Designing a minibinder against a DUF302 protein

The surface the binder covers runs along a strand near the target's amino terminus and across neighbouring loops and short helices. The target is a DUF302 domain-containing protein from a Saprospiraceae bacterium, and the binder has 84 residues.

Target sequence: MKQQQQIIAVPHPQEWANFSQGENRKQLLVVSGDELPATEEQIDFLQKILSAVQHDLQQDALFLNTTRAQRLSFTQICRATPVQNTLVFGLQPAELGLHWRLPPYRVFRRQERAFLFADPLRELQQNQELKRQLWEALQAMFKPESK

Starting binder: MIIRIVDEDKEITLTLDSNGKPLPIPGYTVYRQEDKDRNGNLRIIYILKKPGEKYQLSIIIKGNEIPAFLTDADLENVEDLEEV

Computed backbone of the complex, before any changes:
């Protein structure tokens, strides 16, 4: 039986910049990861969602319109730009190099940062129950932390 | 299985024996976690921690894909992972 050997490289810190948009004025990282990049229709849907919580995708966030094939590291992104809140569609924490077991649609807070993971935008457009869960979670994310 | 992780001009080798257990890596403590992706497919996560370092290397074995990441020790709770 042949012994399998693989060579893997840690991603260069700036590899994500090529698919990023936005001015990040409110330190909100938004990541969309599906088999294909989010379409204009899906981005318009995302923009409406964020507007409901007083965020403008283009001015207030850093938006990474990517796929599951693109390797991303949350840590490398945070070293390059400030991030207070992170909203992820279609990727799990491990796919950003965060090794947590988090349920989707639940705000997780750590080190004064907040994280929210959801299904791909493609699936959310078609599912009112997922939209409701996302809406409740977004209200919790942008609500001041309570004790 | 032999996994060579390249970061700039450095290389770290993670070798799994016939039972899938990592061989020791001098200077590192290796942690392991099993997880399932959104489709229910098994993935195995190894975190390679060098004492005193804020940033750690992690790899995920999922089928034929083995992505590598930098992770931040302040964000991860390594104590919840199994040391191997």
């Amino acid at each position: 039986m042949k012994q399998q050997q693989q060579i893997i490289a840690v991603p260069h810190p700036q590899e994500w910049a090529n698919f990023s948009q936005g001015e990040n004025r409110k330190q909100l990282l938004v990541v969309s990861g599906d088999e294909l990049p989010a379409t204009e229709e899906q981005i318009d849907f995302l923009q409406k969602i964020l507007s409901a919580v007083q965020h403008d995708l283009q001015q207030d966030a850093l938006f990474l319109n990517t796929t599951r094939a693109q390797r991303l590291s949350f840590t490398q992104i945070c070293r390059a730009t400030p991030v207070q809140n992170t909203l992820v569609f279609g990727l799990q924490p491990a796919e950003l190099g965060l090794h947590w077991r988090l349920p989707p649609y639940r705000v997780f807070r750590r080190q004064e940062r907040a994280f929210l993971f959801a299904d791909p935008l493609r699936e959310l457009q078609q599912n009112q129950e997922l939209k409701r869960q996302l809406w409740e979670a977004l209200q919790a994310m942008f609500k001041p932390e309570s004790k | 299985m032999i996994i060579r992780i390249v970061d700039e001009d450095k290389e770290i080798t993670l070798t799994l024996d016939s039972n899938g257990k990592p061989l020791p890596i001098p200077g590192y403590t290796v942690y392991r976690q099993e997880d399932k992706d959104r489709n229910g497919n098994l993935r195995i996560i190894y975190i390679l921690k060098k004492p005193g370092e804020k940033y750690q290397l992690s790899i995920i074995i999922k089928g034929n894909e083995i992505p590598a990441f930098l992770t931040d020790a302040d964000l991860e709770n390594v104590e919840d992972l199994e040391e191997v």

Nothing here is tested at the bench: structures and binding effects all come from a model. Each trial mutates the incumbent, the best binder so far, and is compared with it.

Trial 1. What does reversing a loop charge with p.Asp72Lys do? Asp72 packs against target Thr75 and makes a backbone hydrogen bond to it.

Prediction: Computed binding is about level, and the incumbent stays. The binder shifts, and Lys72 meets target Val10 and Gln76 and makes a backbone hydrogen bond to Ser73, apparently trading one set of contacts for a comparable one.

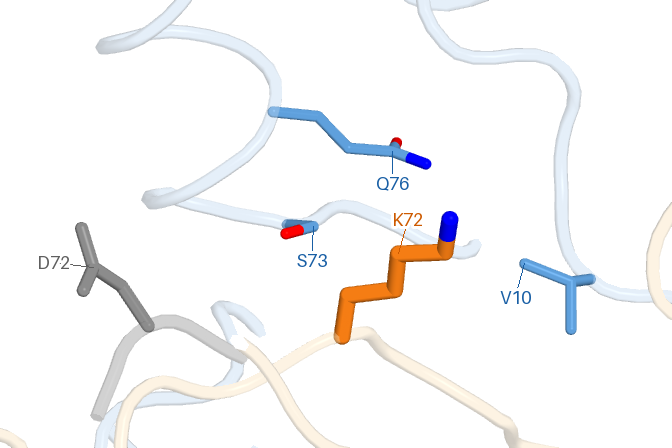
Position 72, p.Asp72Lys, with the old binder overlaid on the new pose: old side chain gray, new one orange, and target Val10, Ser73 and Gln76 blue. Here and below, any dashes link polar atoms that lie close in one sampled model; the text counts only contacts that most of the models share.

Trial 2. How does p.Leu75Lys fare, at a loop residue with no lasting target contact?

Prediction: It comes out behind. Lys75 grazes target Arg110, and binder Arg38 loses its salt bridge to target Glu123. Like charges may repel at Arg110.

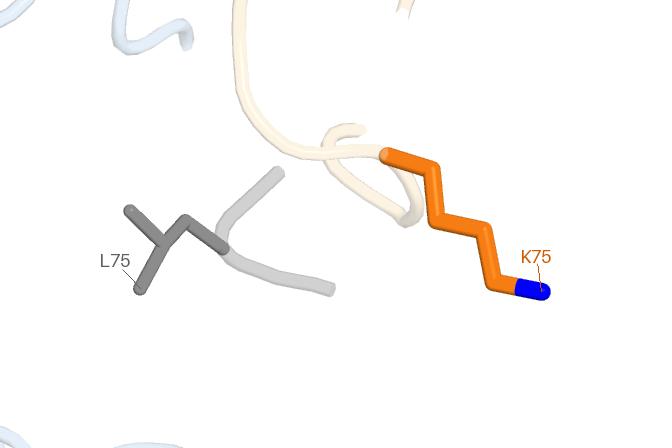
The p.Leu75Lys site, old binder overlaid, with no target residue near enough to draw.

Trial 3. And p.Leu75Pro, at the same unengaged leucine?

Prediction: Computed binding goes down. Pro75 makes no lasting contact either. Since both replacements lose, leucine may support the binder's own loop, though the contacts cannot establish this.

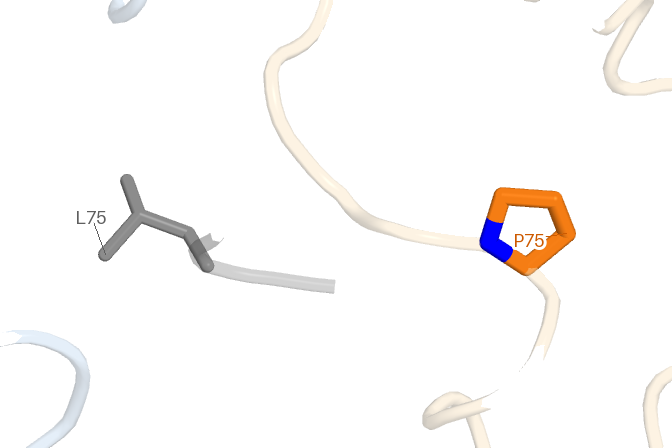
The p.Leu75Pro site, old binder overlaid, with no target residue in range.

Trial 4. What follows from p.Asn77Asp, where the loop asparagine only brushes target Arg110?

Prediction: The mutation is predicted to stabilize the complex and is carried forward. Asp77 forms a salt bridge with Arg110 and packs against target Phe108. Aspartate keeps asparagine's size while adding a charge that complements arginine, the likely source of the gain. Elsewhere, binder Asp35 pairs with target Arg101, and binder Glu8 reaches target Pro13.

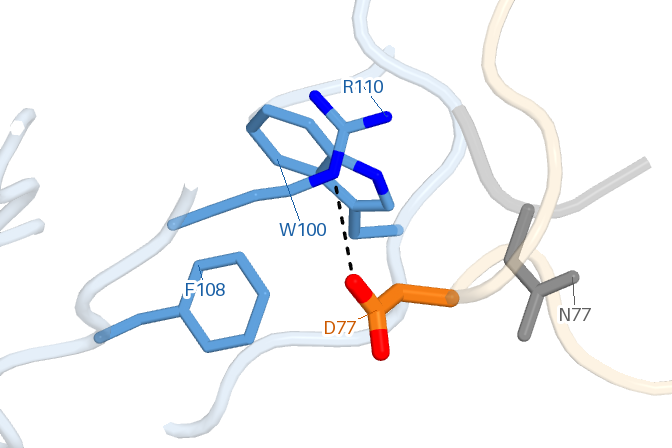
The p.Asn77Asp site with target Trp100, Phe108 and Arg110.

Trial 5. What about two loop mutations, p.Pro67Gln/p.Ala73Ile? Pro67 rests against target Arg71, while Ala73 has no regular partner.

Prediction: The pair comes out behind. Gln67 still meets Arg71, Ile73 finds no partner, and binder Ile3 and Ile5 lose their packing on target Ile8. Removing proline's rigidity may loosen the fit, but this trial cannot separate the mutations.

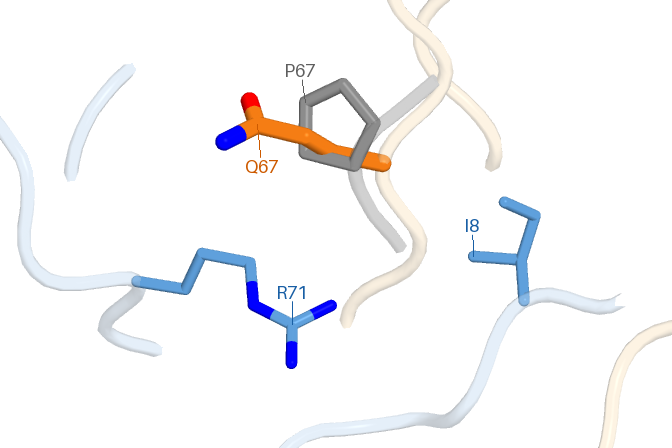
The p.Pro67Gln site with target Ile8 and Arg71.

Trial 6. Where does p.Leu57Tyr/p.Asn64Asp lead? Leu57, on a strand, skims target Val10, and Asn64, in a loop, skims target Gln6.

Prediction: Computed binding goes down. Tyr57 packs on Val10 and Asp64 remains marginal, but binder Ile5 and Ile59 come away from target Ile8. The larger ring may disturb this hydrophobic cluster, although either mutation could be responsible.

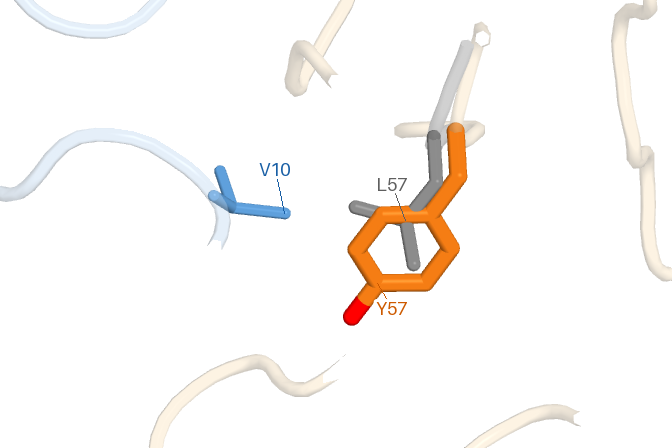
The p.Leu57Tyr site with target Val10.

Trial 7. What happens with p.Gln56Phe, at a strand position that makes no sustained target contact?

Prediction: It is predicted to destabilize the complex. Phe56 only grazes target His99, while binder Ile60 loses that histidine and binder Asp35 loses target Arg101. Those losses may outweigh the new contacts made elsewhere.

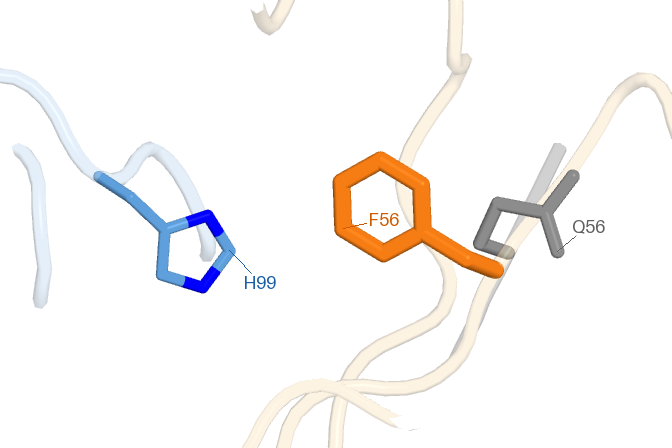
The p.Gln56Phe site with target His99.

Trial 8. How does the binder's first strand respond to p.Arg4Phe? Arg4 packs on target Gln5 and Ile7, and its backbone pairs with target Gln6 and Ile8.

Prediction: Computed binding goes down sharply. Phe4 keeps all these contacts, so they do not explain the drop. More distant ones disappear, including the bridge from binder Asp35 to target Arg101.

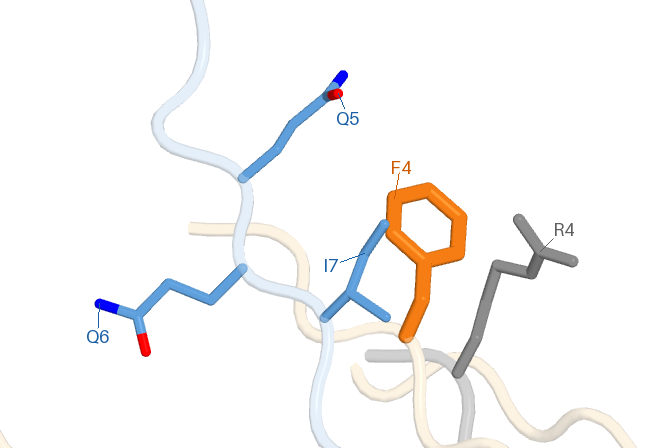
The p.Arg4Phe site with target Gln5, Gln6 and Ile7.

Trial 9. What do the smaller side chains of p.Tyr55Thr/p.Ile60Ala bring? Loop residue Tyr55 lies against target Thr75 and Arg79, and strand residue Ile60 against target Ala94 and His99.

Prediction: The design comes out far behind. Thr55 hydrogen-bonds to Arg79 but leaves Thr75, and Ala60 no longer holds the target. Lost packing is the likely cost, with each mutation's share unknown.

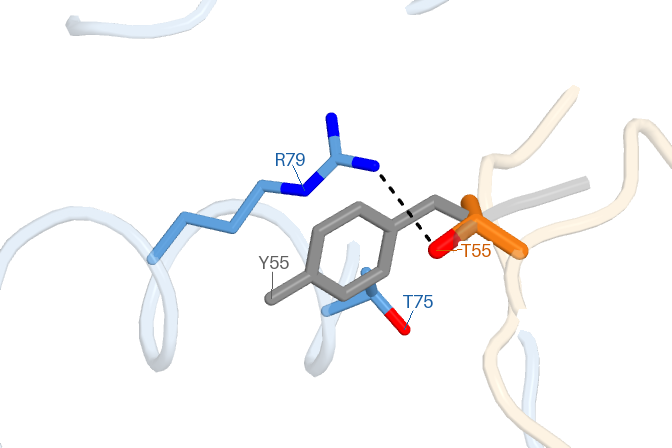
The p.Tyr55Thr site with target Thr75 and Arg79.

Trial 10. What of p.Arg4Pro, at the arginine that lies along target Gln5 to Ile8?

Prediction: It is predicted to destabilize the complex greatly. Pro4 retains Ile7 and Ile8 but loses Gln5 and the backbone bond to Gln6, and binder Ile2 lets go of target Gln3 to Gln5. Proline has no amide hydrogen to donate, which probably frays the strand pairing. The phenylalanine result suggests that arginine's side chain matters too.

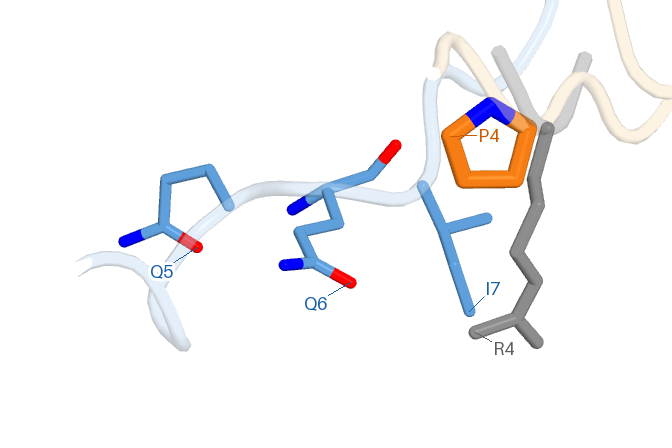
The p.Arg4Pro site with target Gln5, Gln6 and Ile7.

Trial 11. What is the effect of p.Asp35His, on a strand where aspartate forms a salt bridge with target Arg101?

Prediction: Computed binding goes down steeply. His35 merely brushes target Gln92 and Ala94. A mostly neutral histidine cannot replace the negative charge, and a new bridge from binder Arg43 to target Glu95 apparently fails to compensate.

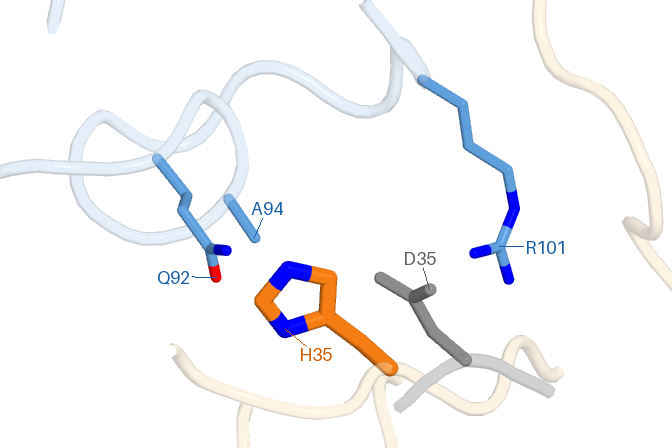
The p.Asp35His site with target Gln92, Ala94 and Arg101.

Trial 12. How does p.Glu8Leu/p.Pro67Gln compare? These loop residues pack on target Pro13 and Arg71, respectively.

Prediction: It comes out behind the incumbent. Leu8 only skims target His12, Gln67 has slight contact with target Ile8 and Arg71, and binder Asp35 loses its bridge. Both sites loosen, so either may contribute.

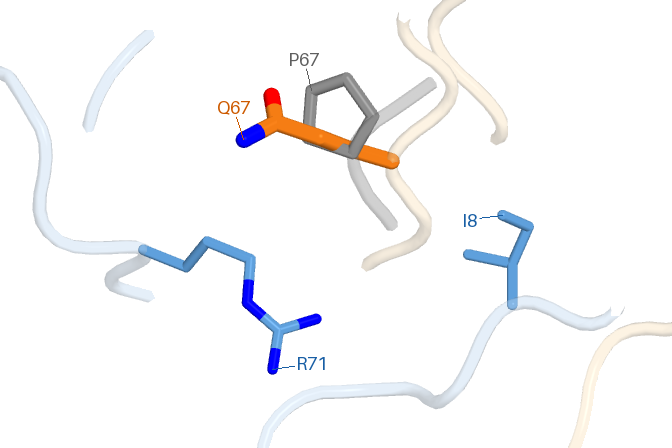
The p.Pro67Gln site in this pair, with target Ile8 and Arg71.

Trial 13. What comes of p.Glu8Met/p.Asp77Pro? Glu8 touches target Pro13, while Asp77 packs on target Phe108 and pairs with Arg110.

Prediction: A large destabilization of the complex is predicted. Met8 has no lasting contact, and Pro77 rests against Arg110 without a salt bridge. Losing that charge pair is a plausible cause, consistent with trial 4, though Met8 may share the blame.

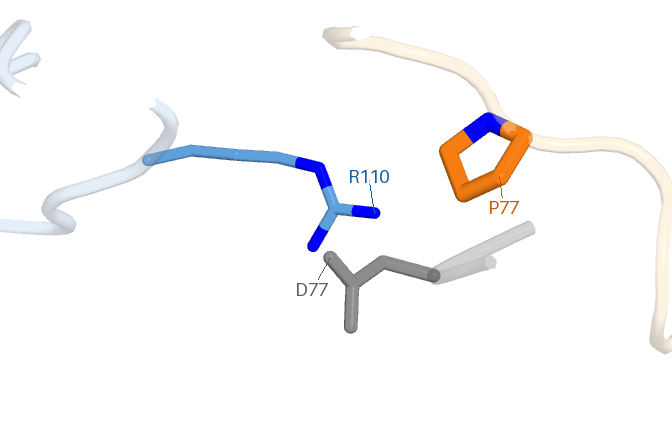
The p.Asp77Pro site, old binder overlaid, with target Arg110.

Trial 14. What if two earlier mutations are combined as p.Asn64Asp/p.Ala73Ile? Asn64 lightly touches target Gln6, and Ala73 has no regular partner.

Prediction: Computed binding goes up, and both mutations join the incumbent. Asp64 still just grazes Gln6, but Ile73 now packs on target Leu98, His99 and Trp100, and binder Glu79 reaches target Arg101. A branched hydrophobic side chain suits that patch, although neither mutation is tested alone. Each previously lost with a different companion, so a losing pair need not condemn both members.

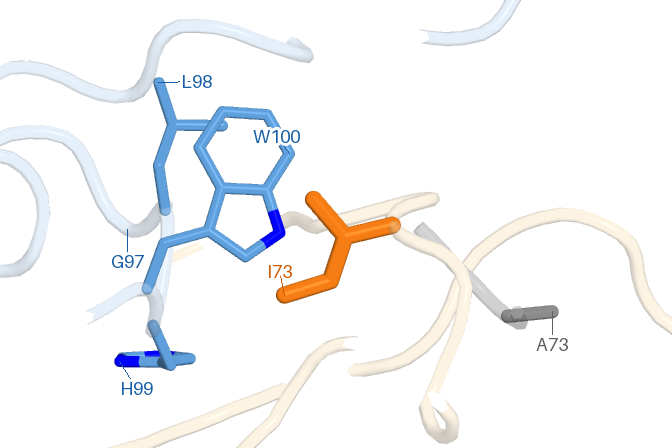
The p.Ala73Ile site, old binder overlaid, with target Gly97, Leu98, His99 and Trp100.

Trial 15. How do the aromatic rings of p.Ile3Tyr/p.Ile73Trp fare? Ile3, on the first strand, packs on target Ile8, and Ile73 on target Leu98, His99 and Trp100.

Prediction: This pair comes out far behind. Tyr3 keeps Ile8, and Trp73 exchanges His99 for target Phe74. Binder Ala68 loses target Ile8, and binder Leu70 loses target Thr75 and Gln76, suggesting that one or both rings crowd their neighbours out of place.

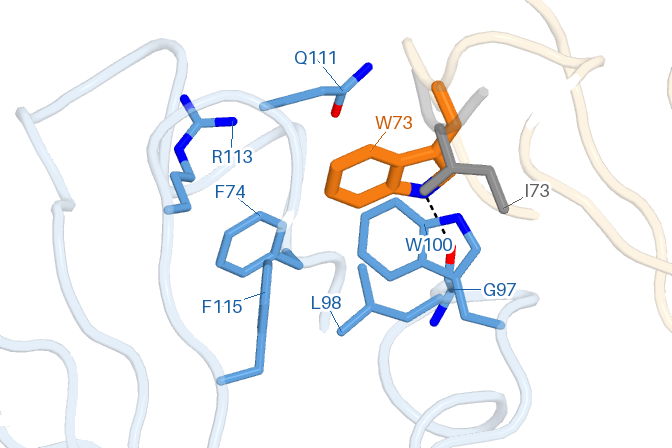
The p.Ile73Trp site with target residues including Phe74, Leu98 and Trp100.

Trial 16. What does p.Pro67Gln do alone, at the proline resting against target Arg71?

Prediction: Computed binding goes down a long way. Gln67 retains Arg71, but the adjacent Ala68 loses target Ile8 and Val10, and binder Asp35 loses its bridge. Proline probably sets the backbone for the strand that follows, which fits the losses in trials 5 and 12.

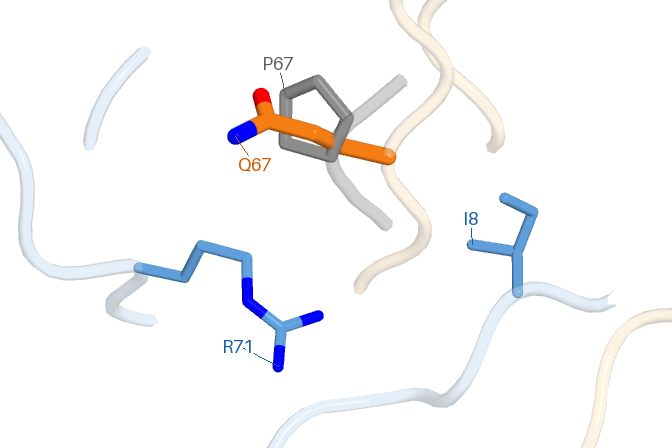
The lone p.Pro67Gln mutation with target Ile8 and Arg71.

Trial 17. How does p.Gln56Phe behave in the present incumbent, where Gln56 still has no sustained target contact?

Prediction: It is predicted to stabilize the complex and is kept. Phe56 makes no lasting contact, while binder Ile47 and Leu70 lose target His99 and Arg79, respectively. The contacts do not explain the gain, and the contrast with trial 7 suggests dependence on the surrounding sequence.

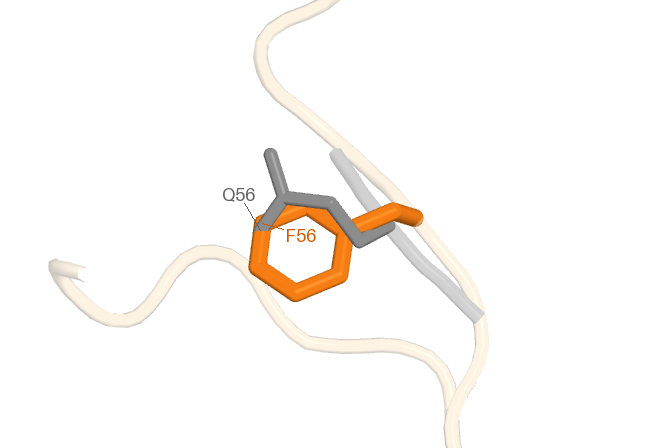
The p.Gln56Phe site, with no target residue near enough to draw.

The best design overall carries p.Gln56Phe/p.Asn64Asp/p.Ala73Ile/p.Asn77Asp. It comes out far ahead of the start in the prediction, and its interface is modelled with confidence.

Final binder: MIIRIVDEDKEITLTLDSNGKPLPIPGYTVYRQEDKDRNGNLRIIYILKKPGEKYFLSIIIKGDEIPAFLTDIDLEDVEDLEEV

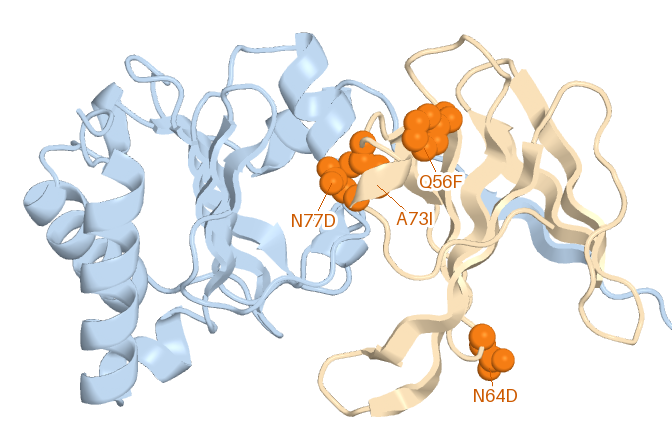
The final complex, target pale blue and binder pale orange, with side chains that differ from the start as orange spheres.

What, then, does this target want? The predictions favor an unbroken strand at binder positions 2 to 6, paired with target Gln4 to Val10, with arginine at position 4. They favor aliphatic side chains around target Ile8, supplied by binder Ile3, Ile5, Ile59, Ile66 and Ala68, and a proline at position 67.

Across the target's loops and helices, the favored binder offers hydrophobic packing: Ile73 on Leu98 to Trp100, Ile60 on Ala94 and His99, and Tyr55 on Thr75 and Arg79, though these positions are only tested in pairs. Binder Phe69 also packs here and is never varied. Acidic side chains suit the target's arginines, with binder Asp77 facing Arg110 and binder Asp35, Glu79 and Asp80 facing Arg101.

The predictions argue against removing the acids at 35 and 77, putting proline in the paired strand, replacing Pro67 or Leu75, shrinking 55 and 60 together, or placing large rings at both 3 and 73. Phenylalanine at 56 is favored only alongside Asp64 and Ile73.